Engineer: The target is the phage ABA sandwich domain-containing protein from Desulfovibrionaceae: MSELIIEDLEKQLDEFFGAELPDRALQDVNVALQVAEMVKCKGYSFQMEDLCRRSMDESMWRASFSKDGEDFYVDDARAAVAVCAAVVKALG

The starting nanobody, numbered sequentially, is: QVQLQESGGGLVQAGGSLRLSCVASGRTISSDAMVWFRQAPGKERKFVAAIYNGGTIYAESVKGRFTISRDNAKNTVHLQMNSLKPEDTAVYYCHSYDEGSGLHYWGKGTQVTVSS

In silico complex, binder last:
Amino acid sequence: MSELIIEDLEKQLDEFFGAELPDRALQDVNVALQVAEMVKCKGYSFQMEDLCRRSMDESMWRASFSKDGEDFYVDDARAAVAVCAAVVKALG
Amino acid sequence: QVQLQESGGGLVQAGGSLRLSCVASGRTISSDAMVWFRQAPGKERKFVAAIYNGGTIYAESVKGRFTISRDNAKNTVHLQMNSLKPEDTAVYYCHSYDEGSGLHYWGKGTQVTVSS
Repeated sequence: MSELIIEDLEKQLDEFFGAELPDRALQDVNVALQVAEMVKCKGYSFQMEDLCRRSMDESMWRASFSKDGEDFYVDDARAAVAVCAAVVKALG
Repeated sequence: QVQLQESGGGLVQAGGSLRLSCVASGRTISSDAMVWFRQAPGKERKFVAAIYNGGTIYAESVKGRFTISRDNAKNTVHLQMNSLKPEDTAVYYCHSYDEGSGLHYWGKGTQVTVSS
């Protein structure tokens, strides 16, 4: 059983975007949101939710992309990872 | 320490406008991803709009009606909300992600109530 692996996500993102993939997308929310906008330009709707509201020290983010009645979402404590993994799921 | 403070909420009739502000202290937010979330009673905080390096992104439900902007001289982010609808009623939270520390910062929220 494997969890979300950064190295695998980087490889998949590179396959989708190539040279257009900005550096640090999995580490920097600014960059992850830039990638999300690139996906919205392909006709997807983007949504993001904070699922763990009871403590500011705990985070669980849901990032979602939707198109044509299909929803693709990923939950991860790391916001940039959640966004980028949802991208991979939507485009894969 | 880092603090975010929202203002500009209130009661407004449907079709009206409000401008929210989020002022940051304790750090410079000019290169942060700054995000507005909103929370209806009993629900999760949901994404509304973000401003990041190179652009903005909006939830579909607010696109064309809301505009996020940044005033770096005042260390402030704004959310201009036009054509308000009752379903926009929520507490609006400003959020900042500090990549250096990995911490998320939230303001205390500002109530927006849109009457029909």

Analyst: All structures and binding effects here are predictions, not measurements.

Engineer: Is the binder variant with A33→V, Y52→Q and E99→R predicted to bind less well than the template, our best design so far?

Analyst: Yes, far less well. In the template, A33 touches target V29 and N30, Y52 lies against target N30, L33 and Q34, and E99 forms a salt bridge with target R24. The variant cannot be placed reliably, so no single replacement takes the blame.

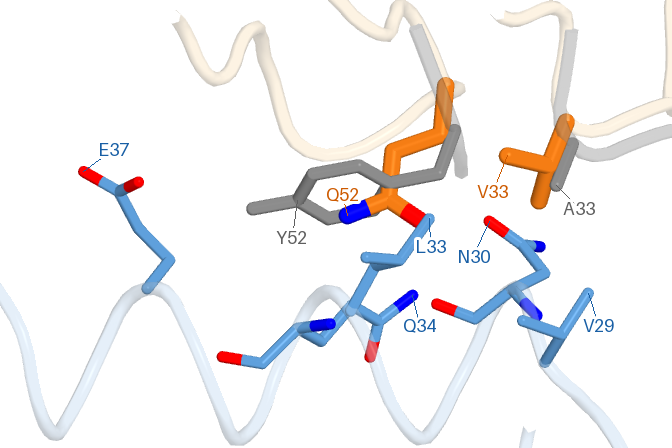
Y52→Q and A33→V near target V29, N30, L33 and Q34, with old side chains gray, new ones orange and target residues blue. These views use one predicted model apiece and draw its polar contacts as dashes; the text counts only contacts that most of the models share.

Engineer: Do A33→M, Y58→R and E99→D undermine the template's predicted binding?

Analyst: Yes, severely, leaving no dependable pose. Methionine may crowd target N30, and the shorter aspartate may miss target R24. Binder Y58 bonds to target K40 through its backbone, which says little about its replacement.

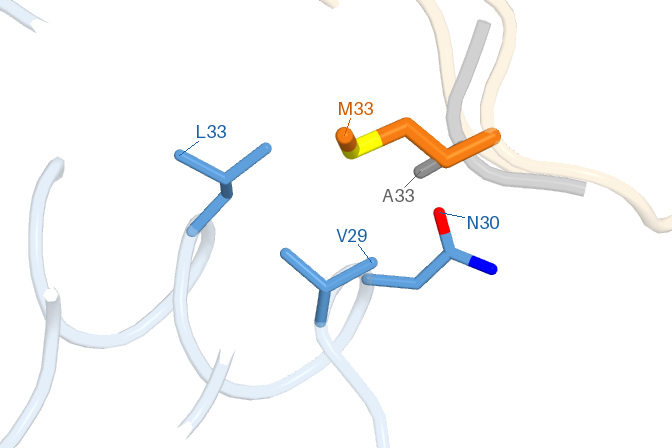
A33→M beside target V29, N30 and L33.

Engineer: If S31→W, Y52→R and Y97→M were the only differences, would predicted binding remain the same?

Analyst: No, it would fall sharply. The template's S31 backbone bonds to target N30, and its Y97 rests on target V29. New contacts are uncertain, but losing both tyrosine rings may cost packing.

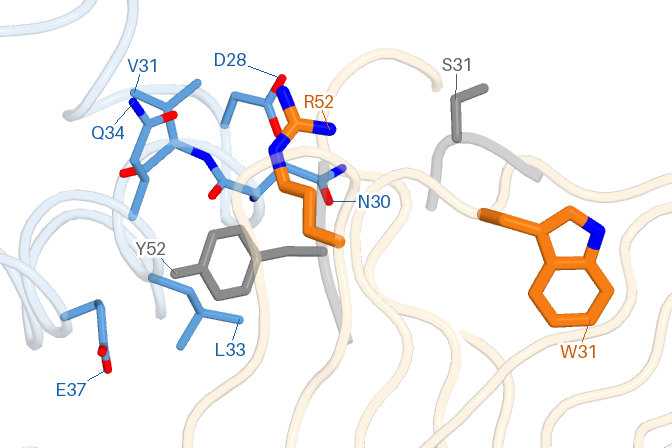
Y52→R and S31→W overlaid on the template's pose, near target N30, L33 and Q34.

Engineer: Does I57→F raise, lower or preserve predicted binding?

Analyst: It lowers it greatly. Binder I57, in CDR2, fits against target A36, K40 and F46. Phenylalanine yields no convincing pose, suggesting that its rigid ring fits poorly despite being hydrophobic.

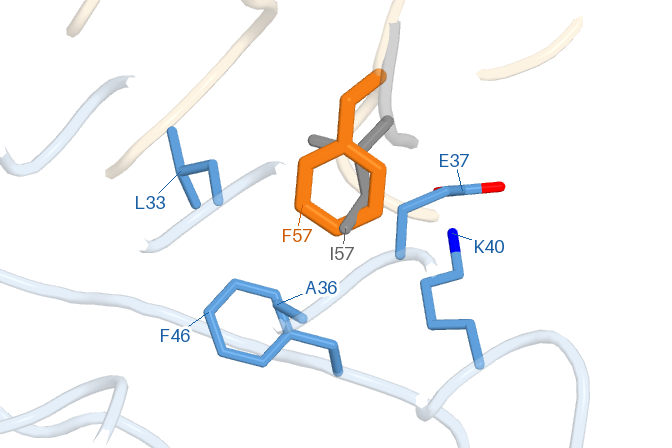
I57→F beside target A36, K40 and F46.

Engineer: True or false: Y52→A, I57→V and E99→N would favor binding.

Analyst: False; predicted binding is far weaker, with no settled pose. The replacements shrink two packing side chains and remove the charge paired with target R24, any of which could matter.

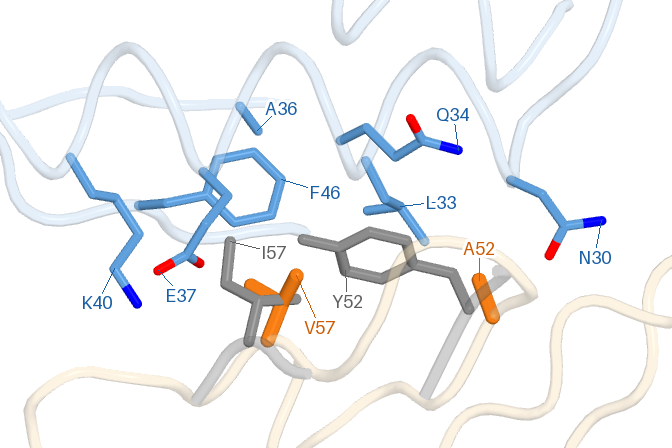
I57→V and Y52→A near target L33, Q34, K40 and F46.

Engineer: Is the I57→L variant expected to bind less well than the template?

Analyst: No, better, and it becomes the template. Leucine keeps contact with target K40 and F46 and trades target A36 for E37. It matches isoleucine in size but branches farther from the backbone, which may suit this space between helix and strand.

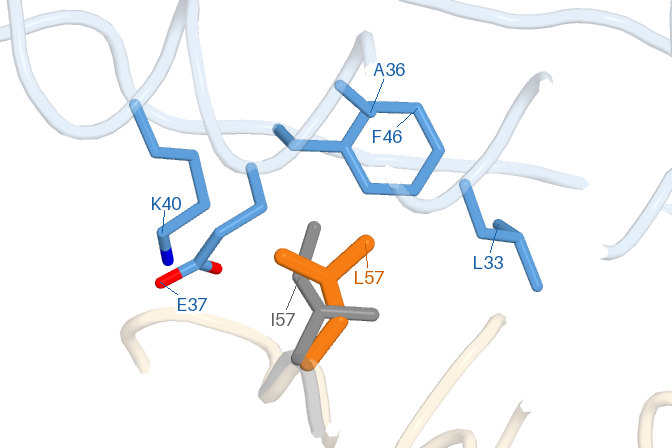
I57→L beside target A36, E37, K40 and F46.

Engineer: Does A33→Q undermine what this template does well?

Analyst: Yes, predicted binding drops steeply and the pose becomes uncertain. Binder A33, in CDR1, sits against target V29 and N30, where a longer polar side chain probably lacks room.

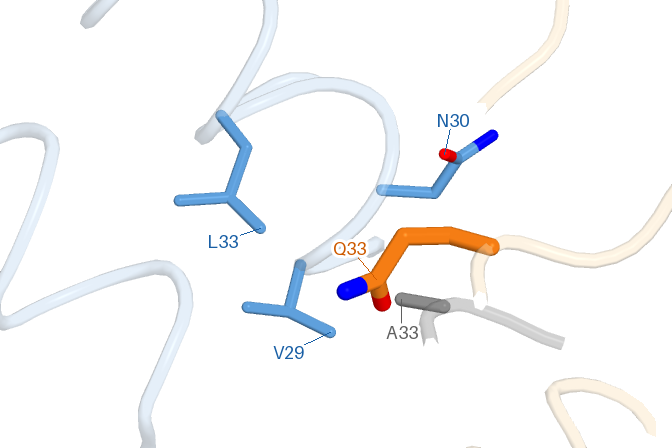
A33→Q beside target V29, N30 and L33.

Engineer: With only S31→R, T56→R and L57→W, would predicted binding stay the same?

Analyst: No, it would decrease greatly. Binder T56 only grazes target E37, whereas L57 nestles against target E37, K40 and F46. Tryptophan may be too bulky there, but no reliable pose emerges, and the arginines could contribute.

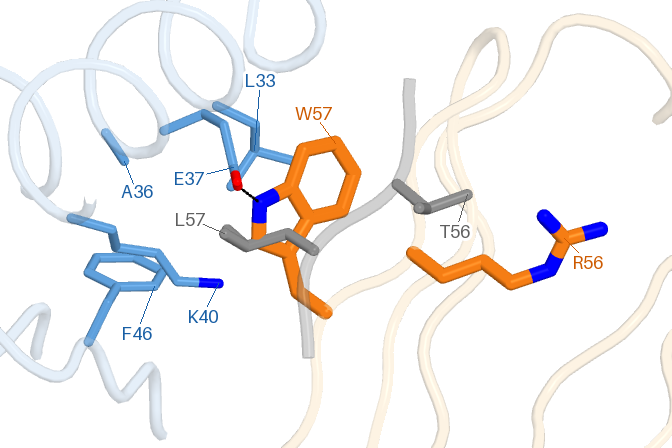
L57→W and T56→R near target E37, K40 and F46.

Engineer: Do Y52→R, L57→H and Y58→D raise, lower or preserve predicted binding?

Analyst: They lower it sharply. New contacts are unresolved, but more polar side chains may poorly cover target L33 and F46, which binder Y52 and L57 respectively touch.

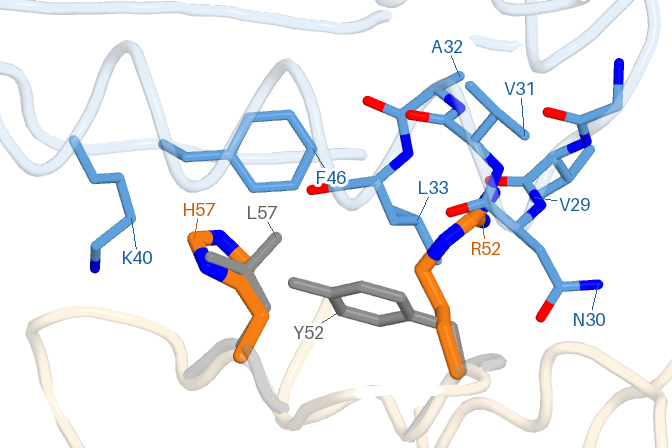
Y52→R and L57→H overlaid on the template's pose, near target N30, L33, K40 and F46.

Engineer: True or false: Y52→E, T56→I and L57→E would favor binding.

Analyst: False; they strongly disfavor it in the prediction, and no clear pose remains. Two packing residues become acidic near target E37, so repulsion may compound lost hydrophobic contact.

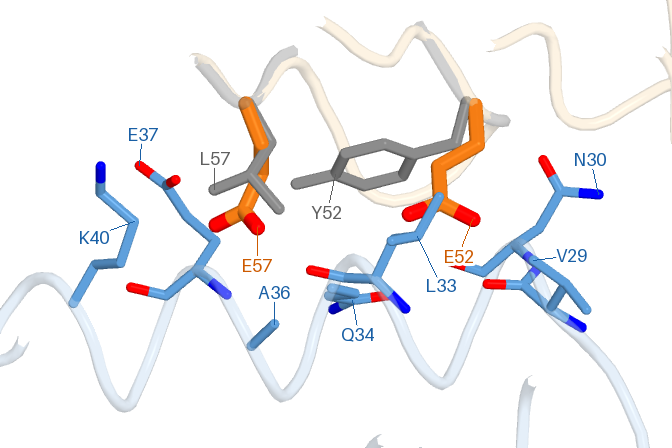
L57→E and Y52→E overlaid on the template's pose, near target L33, E37 and K40.

Engineer: Is the variant with A33→F, L57→F and Y97→L predicted to bind less well?

Analyst: Yes, far less well, without a trustworthy pose. Phenylalanine at binder 57 already fares badly alone. The other ring may crowd target N30, and leucine cannot reproduce binder Y97's hydrogen bond to the target Q27 backbone.

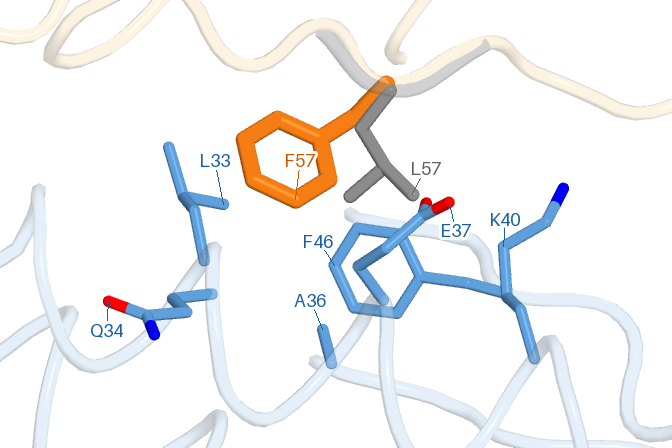
L57→F overlaid on the template's pose, near target E37, K40 and F46.

Engineer: Do D32→T, Y52→F and N53→S undermine the template's predicted binding?

Analyst: No, they build on it, and all three enter the template. Binder T32 hydrogen-bonds to target N30, which aspartate only brushed. Binder F52 keeps target L33 and Q34 and exchanges N30 for E37, while binder 53 lets go of target N30.

The binder's backbone bond to target N30 also shifts from S31 to A33, and its A33 and H95 lose packing on target V29 and W61, respectively. The tyrosine hydroxyl seems dispensable, though the gain belongs to the set.

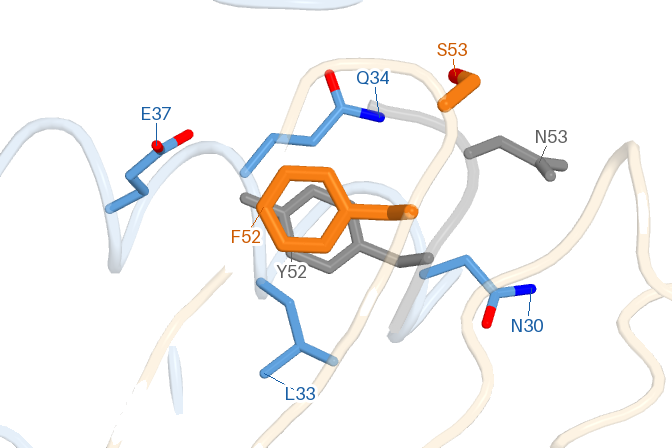
Y52→F and N53→S near target N30, L33, Q34 and E37.

Engineer: If T32→I, G54→Q and T56→I were the only differences, would predicted binding remain the same?

Analyst: No, it would increase, making this the template. Binder I32 packs against target N30 instead of hydrogen-bonding, and binder Q54 reaches target Q34, where glycine only skimmed target E37. Binder 56 still just grazes that glutamate. Added packing may outweigh the losses, which include salt bridges from binder R45 and E60 to target D50 and K40.

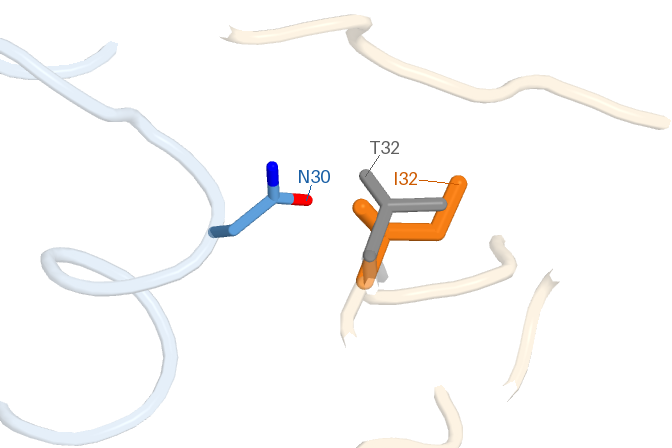
T32→I beside target N30.

Engineer: Does Y97→S raise, lower or preserve predicted binding?

Analyst: It lowers it greatly. Binder Y97, in CDR3, covers target D28 and V29, and its backbone bonds to target N30. Serine scarcely reaches V29, and binder I32 loses its N30 contact, suggesting that the ring also supports neighboring packing.

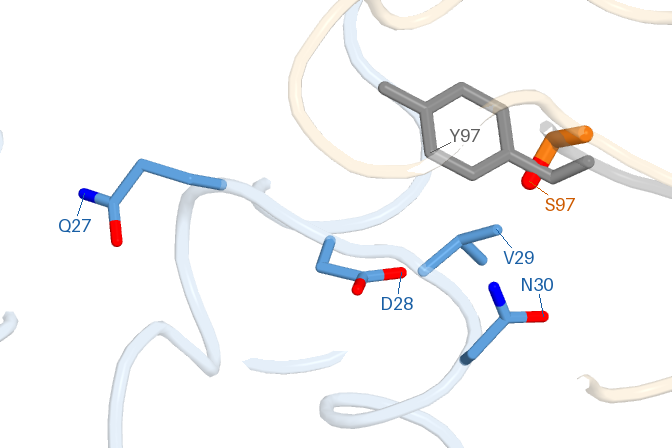
Y97→S beside target D28, V29 and N30.

Engineer: True or false: F52→R, L57→Q and H95→I would favor binding.

Analyst: False; predicted binding is much weaker and the placement uncertain. Binder F52 and L57 both lean on target L33 and E37, so polar replacements may disrupt a shared patch. Binder H95 only brushes target W61, and its part is unclear.

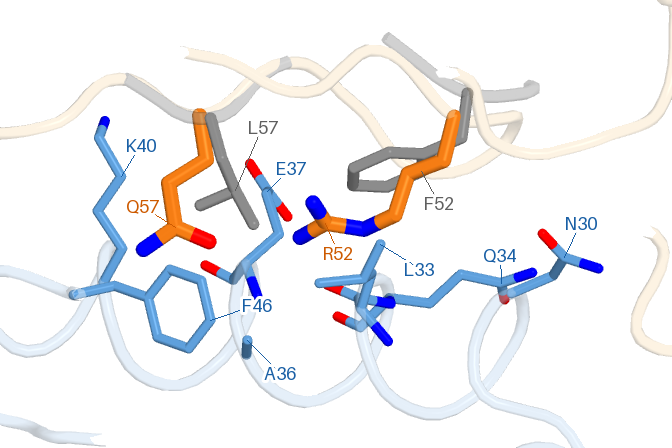
L57→Q and F52→R overlaid on the template's pose, near target L33, E37 and F46.

Engineer: Is the Y97→L variant expected to bind less well?

Analyst: Yes, far less well. Leucine keeps target V29 and reaches target W61, but loses D28 and the backbone bond to N30. Binder I32 again leaves target N30. Contacts regained elsewhere, including binder R45's salt bridge, apparently cannot compensate, so hydrophobicity alone seems insufficient here.

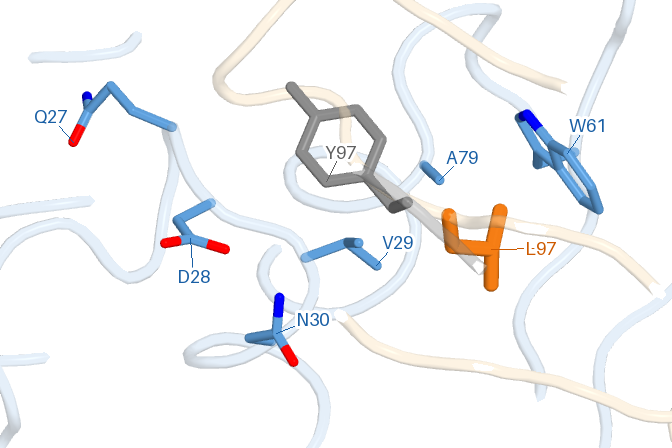
Y97→L near target D28, V29, N30 and W61.

Engineer: Do L57→T, Y97→S and H104→S undermine the template's predicted binding?

Analyst: Yes, heavily. Binder T57 swaps broad packing for hydrogen bonds to target E37 and K40, binder S97 hardly meets target V29, and binder 104 loses target W61. Y97→S is very costly alone, so the others' effects remain unknown.

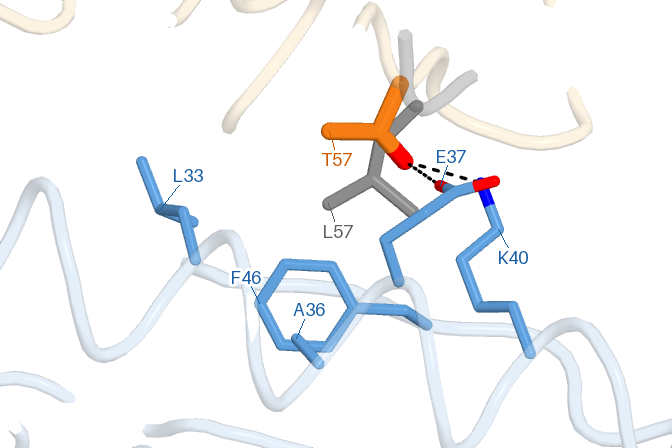
L57→T beside target L33, E37, K40 and F46.

Engineer: Which design is best overall?

Analyst: The template carrying D32→I, Y52→F, N53→S, G54→Q, T56→I and I57→L. It has a confidently modelled interface and is predicted to bind far better than the start: QVQLQESGGGLVQAGGSLRLSCVASGRTISSIAMVWFRQAPGKERKFVAAIFSQGILYAESVKGRFTISRDNAKNTVHLQMNSLKPEDTAVYYCHSYDEGSGLHYWGKGTQVTVSS

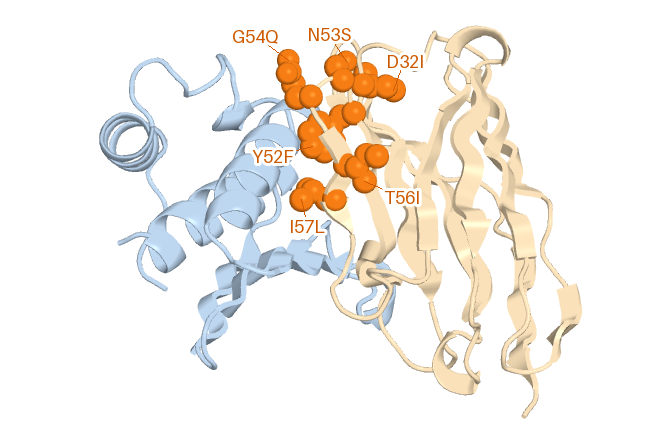
The final complex, with the target pale blue, the binder pale orange and side chains that differ from the start as orange spheres.

Engineer: What does this target want from a binder?

Analyst: The predictions favor closely fitted packing along the target helix from V29 to K40. On the binder, that means leucine at 57, a small alanine at 33 and tyrosine at 97, each supported by single replacements. Combined replacements also point to an aromatic ring at 52, with isoleucine at 32 and glutamine at 54.

The favored design retains backbone bonds from binder R45 and F47 to the target strand at D50 and M48, a salt bridge from binder K46 to target E49, and binder F37, H104 and W106 around target W61.

The predictions disfavor glutamine at binder 33, phenylalanine at 57, and serine or leucine at 97. Less directly, they argue against other large residues at 33 and against charged or strongly polar ones at 52 and 57.